# An antibody Fv against a HEPN domain-containing protein from Spartinivicinus

Target sequence: MHTSLTKAELDRALIKATEMWEKSDDSDYLAKSLLYHNQLVKELDAVYKAAKLYLHSGNGAKEHTKLIRAIDKVEQIEPIKKW

Starting Fv, with heavy (HC) and light (LC) chains each numbered sequentially: VH: EVQLQQSGAELVRPGALVKLSCKASGFTYTAYATHWVKQRPEQGLEWIGRIFPETGYSIYDPKFQGKASITADTSSNTAYLQLSSLTSEDTAVYYCARSIIYFFGSYLEYWGQGTSVTVSS VL: DIQMTQSPASLSVSVGETVTITCRASENIGFNLAWYQQKQGKSPQLLVYAADDLADGVPSRFSGSGSGTQYSLKINSLQSEDFGNYYCQHYSFPGPWTFGGGTKLEIK

A model of the two together, with the target as the first chain:
Amino acid sequence: MHTSLTKAELDRALIKATEMWEKSDDSDYLAKSLLYHNQLVKELDAVYKAAKLYLHSGNGAKEHTKLIRAIDKVEQIEPIKKW
Amino acid sequence: EVQLQQSGAELVRPGALVKLSCKASGFTYTAYATHWVKQRPEQGLEWIGRIFPETGYSIYDPKFQGKASITADTSSNTAYLQLSSLTSEDTAVYYCARSIIYFFGSYLEYWGQGTSVTVSS
Amino acid sequence: DIQMTQSPASLSVSVGETVTITCRASENIGFNLAWYQQKQGKSPQLLVYAADDLADGVPSRFSGSGSGTQYSLKINSLQSEDFGNYYCQHYSFPGPWTFGGGTKLEIK
Repeated sequence: MHTSLTKAELDRALIKATEMWEKSDDSDYLAKSLLYHNQLVKELDAVYKAAKLYLHSGNGAKEHTKLIRAIDKVEQIEPIKKW
Repeated sequence: EVQLQQSGAELVRPGALVKLSCKASGFTYTAYATHWVKQRPEQGLEWIGRIFPETGYSIYDPKFQGKASITADTSSNTAYLQLSSLTSEDTAVYYCARSIIYFFGSYLEYWGQGTSVTVSS
Repeated sequence: DIQMTQSPASLSVSVGETVTITCRASENIGFNLAWYQQKQGKSPQLLVYAADDLADGVPSRFSGSGSGTQYSLKINSLQSEDFGNYYCQHYSFPGPWTFGGGTKLEIK
């Protein structure tokens, strides 16, 4: 069984999670967990794309710097990586 | 292609109420947040608030609570900023702007042309 | 509430010079920092998001840097179209999402 998440479904979930957190209506941390995982996935996708560009560039210096910056952004996302 | 078209300039008296509009085109309106920003020369840019058009949920800078009300009409892809109890402090240019809905992505990608509001006695 | 302290308030420089504008946040905002350019009589336009990502169509002579509480916008080899006002803004959750006081960049 395949269940793919559509952009429309993700957008609705992110809107709801943001509202829940802004209203302090998140006692079970469901909204917080979704929002942090969504940010982590976004930054990891940026690392994936930067790595592909670096490899296709033949280890280009500009692409190397871009990859390092993408990794730095992932490493600054606090909560999940501590566990 | 992405456009935010704002309503025309307003000349209003103190104590009155004004409602500014921001019509969106060129994108799926309910997939993005709409923000309002105030600009006075001496004060620079001030963030007023943000709305999610699909749900009508909005938040405001506390400085604008009771002053500003943000609404949206998804059938016309139009956001509104209502300003009440106008004073000379409300004389400014007001911008609408779009952001993505990801909560770490609330930077203002596209801006309307601005609406000048002049409050004079 | 997070305060953004932007400096300098104004600069008078010549075409071809390199300038740096700085912003300091009162709290850690990570990479949640944007820069905007506003030319005379126009609305603001996004230059940089996520501290160091250039918006589409922005010339490579612009660069952003920083994280945590300290951020910079650098403009290499200024062009005549670069004069105007520059603003930083944080967008760290939750709001409000405040702007720096602005920097007016003028022809010397």

Every structure and binding effect here is computed, not measured.

## 1. LC F31D and LC D53Y

Swapped into the starting design, LC F31D and D53Y are predicted to impair binding severely. Originally, LC Phe31 lies against target Asp72, Lys73 and Gln76, while LC Asp53 pairs with Lys73. The mutant cannot be placed reliably, so either lost interaction, or both, could be responsible.

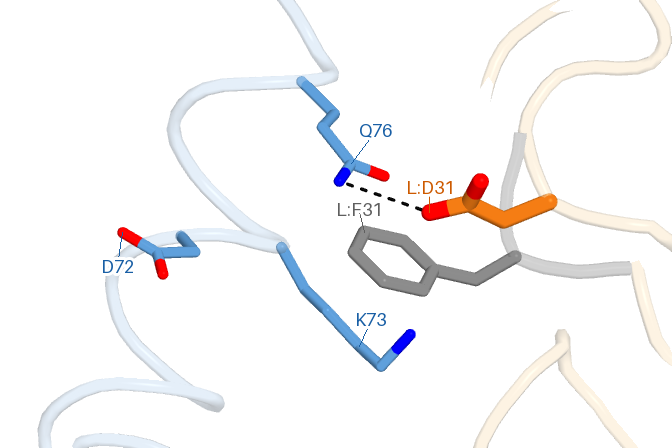
LC F31D by target Asp72, Lys73 and Gln76, with old side chains gray, new ones orange and target residues blue throughout the close-ups. Here and below, any dashes link polar atoms that lie close in one sampled model; the discussion ignores those that don't recur across predictions.

## 2. HC A31N and LC D52Q

HC A31N with LC D52Q classifies as affinity-reducing in the prediction. HC position 31 hardly reaches the target in either form. Neutral LC Gln52, however, gives up the aspartate's salt bridges to target Arg69 and Lys73, and the LC Ala50 backbone loses its hydrogen bond to Lys73. I suspect the missing charge, though the swaps are not separated.

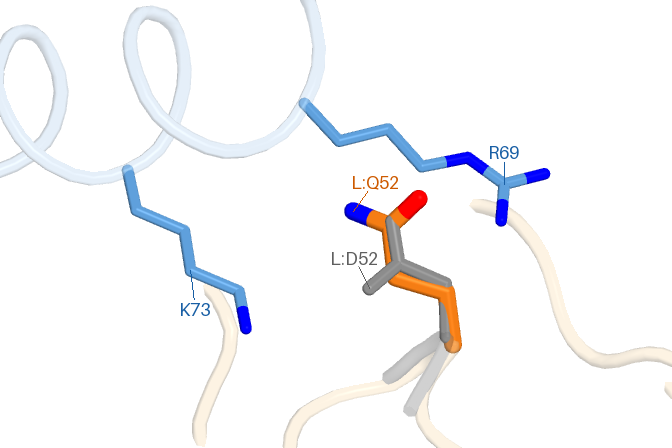
LC D52Q beside target Arg69 and Lys73.

## 3. HC F52R and HC Y102E

With HC F52R and Y102E, the Fv is expected to bind far more loosely. HC Phe52 normally covers target Ile15, Thr18 and Glu19, and HC Tyr102 rests on Leu14. Charges may suit these partly greasy surfaces poorly, but there is no trustworthy pose to inspect.

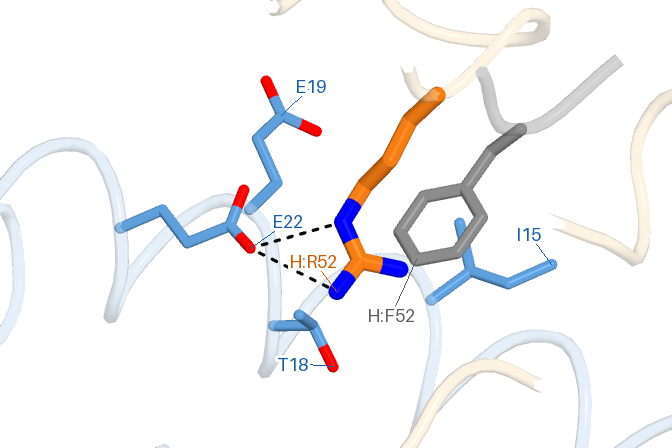
HC F52R with target Ile15, Thr18, Glu19 and Glu22.

## 4. HC Y102G and HC F104L

HC Y102G and F104L put predicted binding up, and this mutant becomes the incumbent. HC Gly102 abandons target Leu14, while HC Leu104 keeps the contact with Gln39 and adds Glu43. HC Phe103 also gains target Tyr36, and HC Glu54 gains Ile15. Shedding two rings may let CDR-H3 settle better, though neither swap can take sole credit.

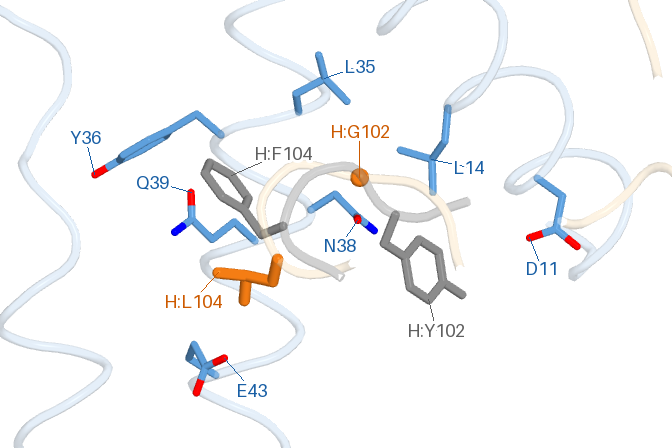
HC Y102G and F104L among target Asp11, Leu14, Leu35, Tyr36, Asn38, Gln39 and Glu43.

## 5. LC A50Q

LC A50Q makes no appreciable change to modelled binding and is left behind. The backbone hydrogen bond to target Lys73 survives, and the glutamine adds one to Glu43. That bond may simply replace one the amide would make with water.

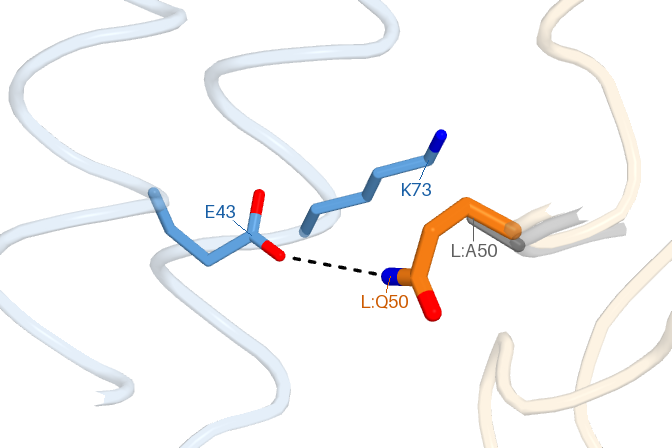
LC A50Q near target Glu43 and Lys73.

## 6. LC D52S

LC D52S comes out as affinity-reducing in the calculation. Serine only grazes target Lys73, where the aspartate paired with both it and Arg69, and the LC Ala50 backbone bond goes again. This single swap implicates LC Asp52 directly: a hydroxyl seems a poor substitute for a carboxylate beside two basic residues.

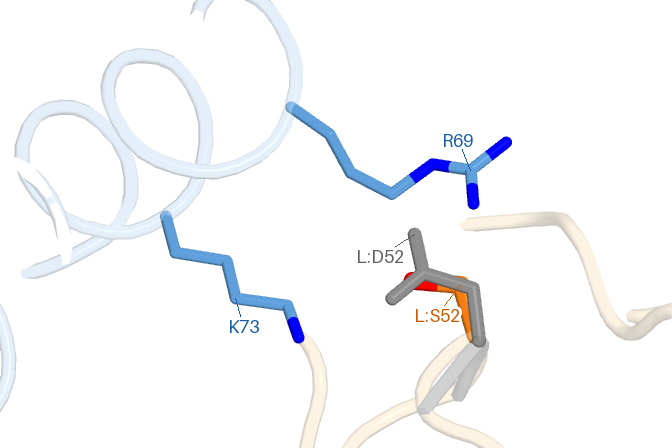
LC D52S facing target Arg69 and Lys73.

## 7. HC F103Y and LC A50Q

Carrying HC F103Y and LC A50Q, the Fv is predicted to bind much like the incumbent, which stays. HC Phe103 sits against target Trp21, Leu35 and Tyr36, whereas the tyrosine moves to Gln39. LC Gln50 keeps only the backbone bond to Lys73. Several neighbouring contacts also disappear, and the structure does not explain why this costs so little.

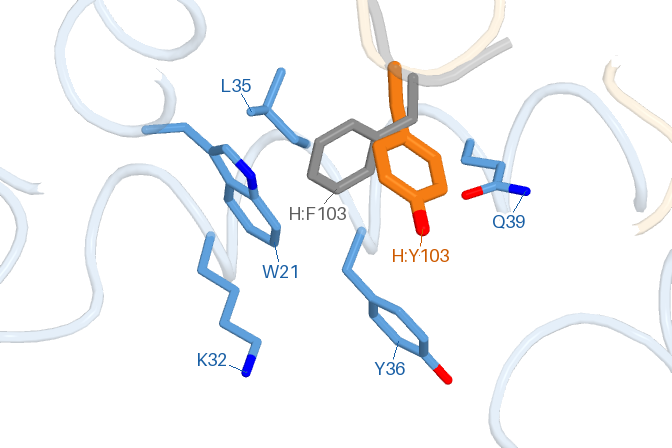
HC F103Y with target Trp21, Lys32, Leu35, Tyr36 and Gln39.

## 8. HC R50D and HC F52L

HC R50D and F52L send computed binding sharply down, leaving no dependable pose. HC Arg50 had paired with target Glu22, so an aspartate there could be repelled. Leucine also offers less surface than HC Phe52 to target Ile15, Thr18 and Glu19. Both may contribute.

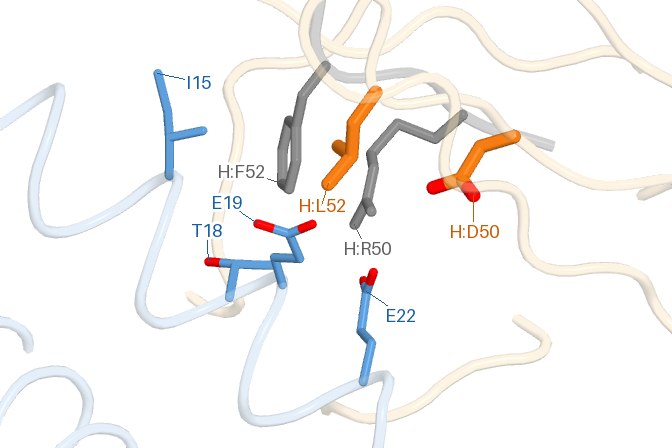
HC R50D and F52L opposite target Ile15, Thr18, Glu19 and Glu22.

## 9. HC A31E and HC T55H

Introduced together, HC A31E and T55H are predicted to impair binding badly. HC Glu31 finds a salt bridge to target Lys7 but brings its charge close to Asp11. HC His55 touches Ile15 and forfeits the threonine's hydrogen bond to Glu19, which HC Phe52 also stops contacting. Repulsion and the looser hold on Glu19 plausibly outweigh the new pair.

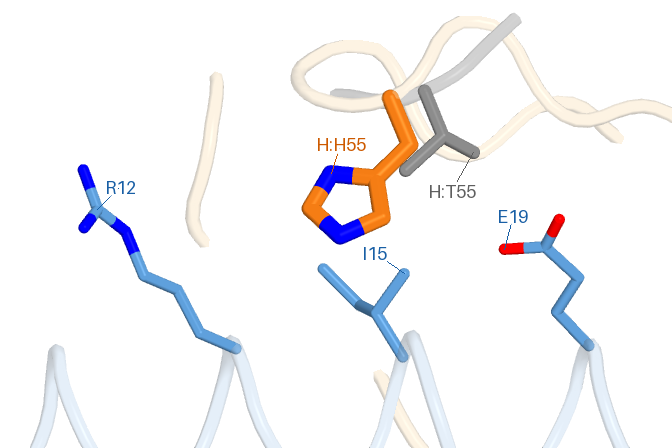
HC T55H near target Arg12, Ile15 and Glu19.

## 10. LC Y91R and LC W97F

LC Y91R with W97F is classed as affinity-enhancing in the model and becomes the incumbent. LC Tyr91 had no persistent contact, but the arginine forms a salt bridge with target Glu22. LC Phe97 loses the tryptophan's marginal contact with Glu22, perhaps making room. HC Tyr57 drops its hydrogen bond to Glu22, while the HC Gly102 backbone bonds to Asn38 and HC Phe103 gains Asn38 and Gln39. The new charge pair is an attractive explanation, but it is not isolated.

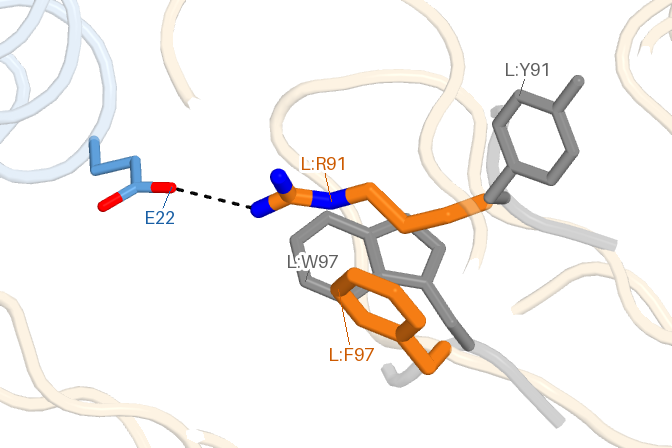
LC Y91R and W97F around target Glu22.

## 11. HC G102S and LC D52H

With HC G102S and LC D52H, the Fv is expected to bind far more weakly. HC Ser102 lacks the glycine's backbone bond to target Asn38, and HC Phe103 slides from Asn38 and Lys42 toward Trp21 and Leu35. LC His52 loses the salt bridges to Arg69 and Lys73. The loop shift may compound the loss of the aspartate.

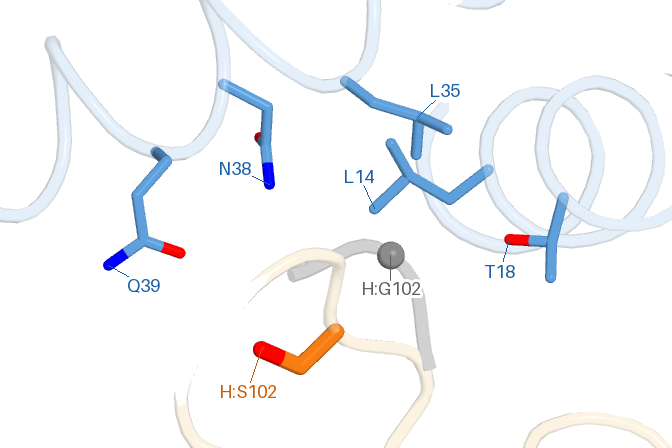
HC G102S among target Leu14, Thr18, Leu35, Asn38 and Gln39.

## 12. HC E54F

HC E54F takes predicted binding down. The glutamate's salt bridge with target Arg12 gives way to ring packing against Arg12 and Ile15. Farther off, HC Gly102 and Phe103 both let go of Asn38. The bulky ring may be nudging the Fv out of its preferred seat.

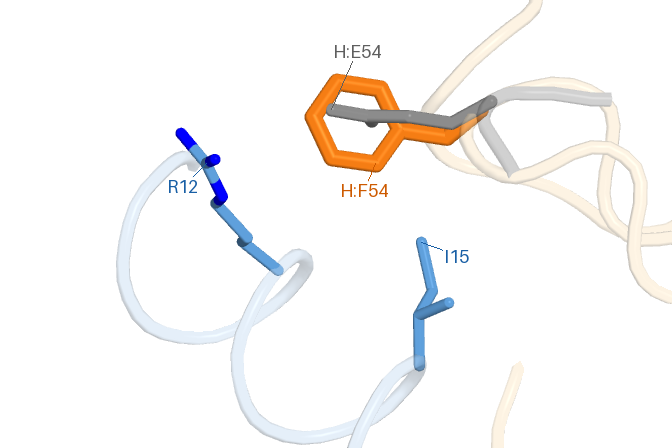
HC E54F against target Arg12 and Ile15.

## 13. HC L104F

Restoring phenylalanine with HC L104F greatly impairs modelled binding. In the incumbent, HC Leu104 nestles among target Trp21, Leu35, Tyr36 and Gln39, with a backbone hydrogen bond to Gln39. The phenylalanine keeps only the packing on Gln39, and the loop again releases Asn38. This hydrophobic patch appears to suit a branched aliphatic side chain better than a flat ring.

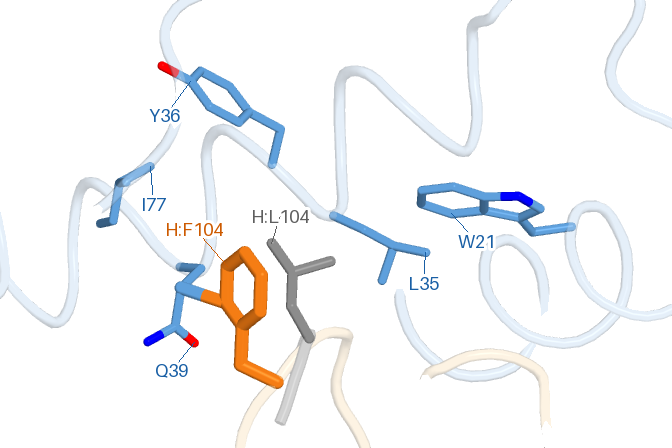
HC L104F with target Trp21, Leu35, Tyr36, Gln39 and Ile77.

## 14. HC E54G

HC E54G is computed to be roughly affinity-neutral and is not retained. Glycine loses the salt bridge to target Arg12 without disturbing other contacts. That pair therefore seems dispensable, suggesting that the phenylalanine's problem here was its bulk.

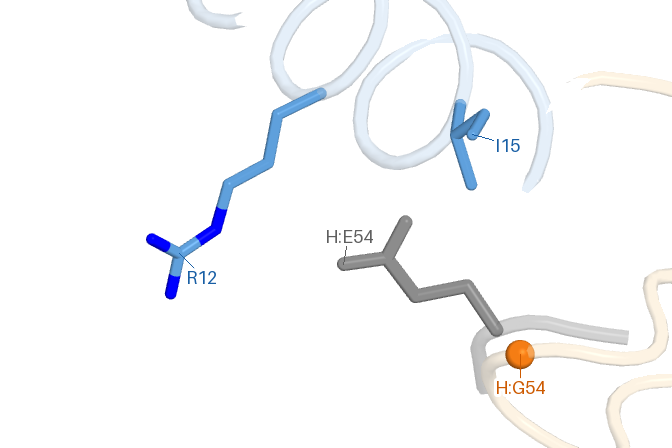
HC E54G beside target Arg12 and Ile15.

## 15. LC F31H and LC D53E

Given LC F31H and D53E, the Fv is predicted to bind much more loosely. LC Glu53 preserves the salt bridge to target Lys73. LC His31 hydrogen-bonds to Gln76 but loses the phenylalanine's broad packing across Glu43, Lys73, Gln76 and Ile77. The smaller, more polar ring is the likelier culprit, although the longer acid could contribute.

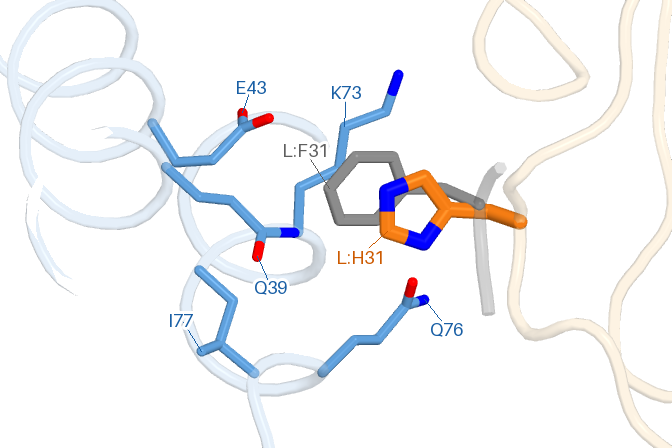
LC F31H near target Gln39, Glu43, Lys73, Gln76 and Ile77.

## 16. HC G105W

HC G105W moves predicted binding up and gives a new incumbent. The glycine merely brushes target Gln39, whereas the tryptophan spreads over Gln39, Glu43, Lys73 and Ile77 and bonds to Gln39 through its backbone. HC Tyr107 gains a hydrogen bond to Lys42, and LC Phe31 trades Glu43 for Asp72. The indole seems to fill spare space, covering the isoleucine and the aliphatic stems of its polar neighbours.

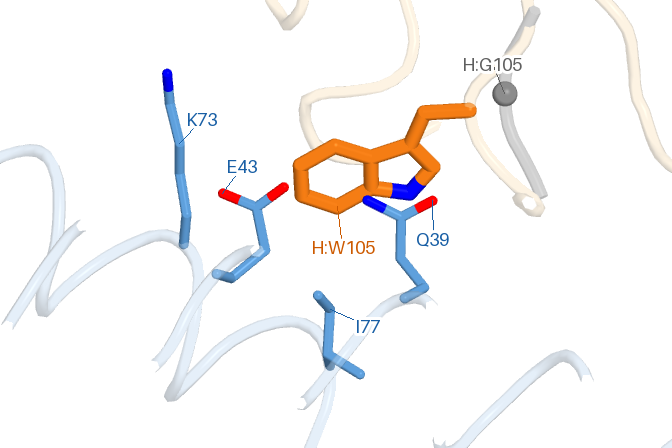
HC G105W among target Gln39, Glu43, Lys73 and Ile77.

## 17. HC F103Y and LC A50Q

On this newer background, HC F103Y and LC A50Q leave modelled binding essentially unaltered, and the incumbent stands. HC Tyr103 meets target Asn38, Gln39 and Lys42 just as the phenylalanine does. LC Gln50 keeps the backbone bond to Lys73 and adds hydrogen bonds to Lys42 and Glu43, again with no evident benefit.

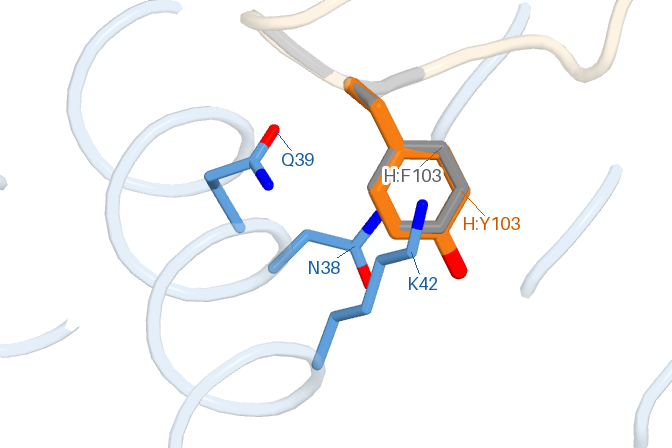
HC F103Y alongside target Asn38, Gln39 and Lys42.

## 18. HC A31L and LC D52E

HC A31L with LC D52E is predicted to be affinity-reducing. HC Leu31, like the alanine, scarcely reaches target Asp11. LC Glu52 pairs with both Arg69 and Lys73, where the incumbent's aspartate holds only Lys73. Yet the hydrogen bonds from LC Ala50 to Lys73 and HC Tyr107 to Lys42 are lost. Length may matter as well as charge, though the leucine cannot be excluded.

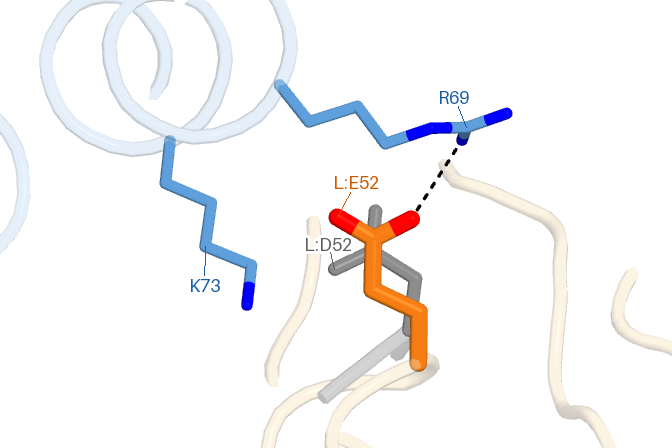
LC D52E with target Arg69 and Lys73.

## The best design

Mutant 16 is the best overall, carrying HC Y102G, F104L and G105W with LC Y91R and W97F. Its modelled interface is confident, and it is predicted to bind far better than the starting Fv.

Its sequence: VH: EVQLQQSGAELVRPGALVKLSCKASGFTYTAYATHWVKQRPEQGLEWIGRIFPETGYSIYDPKFQGKASITADTSSNTAYLQLSSLTSEDTAVYYCARSIIGFLWSYLEYWGQGTSVTVSS VL: DIQMTQSPASLSVSVGETVTITCRASENIGFNLAWYQQKQGKSPQLLVYAADDLADGVPSRFSGSGSGTQYSLKINSLQSEDFGNYYCQHRSFPGPFTFGGGTKLEIK

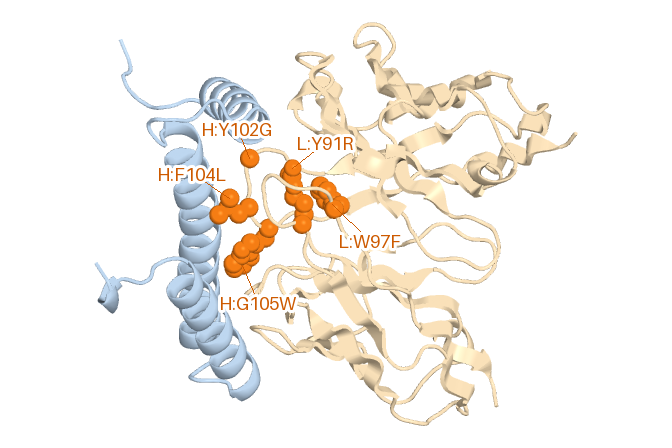
The whole complex, with the target pale blue, the Fv pale orange and side chains that differ from the start as orange spheres.

## What this target wants

The predictions favor a closely fitted CDR-H3. Leucine at HC 104 suits target Trp21, Leu35 and Tyr36, and tryptophan at HC 105 spans Gln39, Glu43, Lys73 and Ile77. Glycine at HC 102 accompanies a backbone bond to Asn38, while HC 103 appears to accept phenylalanine or tyrosine.

Around that loop, they favor complementary charges: HC Arg50 and LC Arg91 (introduced with LC Phe97) for target Glu22, and LC Asp52 and Asp53 for the basic patch around Lys73. They also favor keeping LC Phe31 over target Lys73 and Gln76, HC Phe52 over Ile15, Thr18 and Glu19, and HC Thr55 bonded to Glu19. Apart from LC Asp52, the evidence for these positions comes from paired swaps.

The models argue against phenylalanine at HC 54 or 104, replacing LC Asp52, and making the contacting phenylalanines at LC 31 and HC 52 smaller or charged. Extra polar contacts at LC 50 bring no predicted gain, and a new salt bridge may not repay the packing and hydrogen bonds lost around it.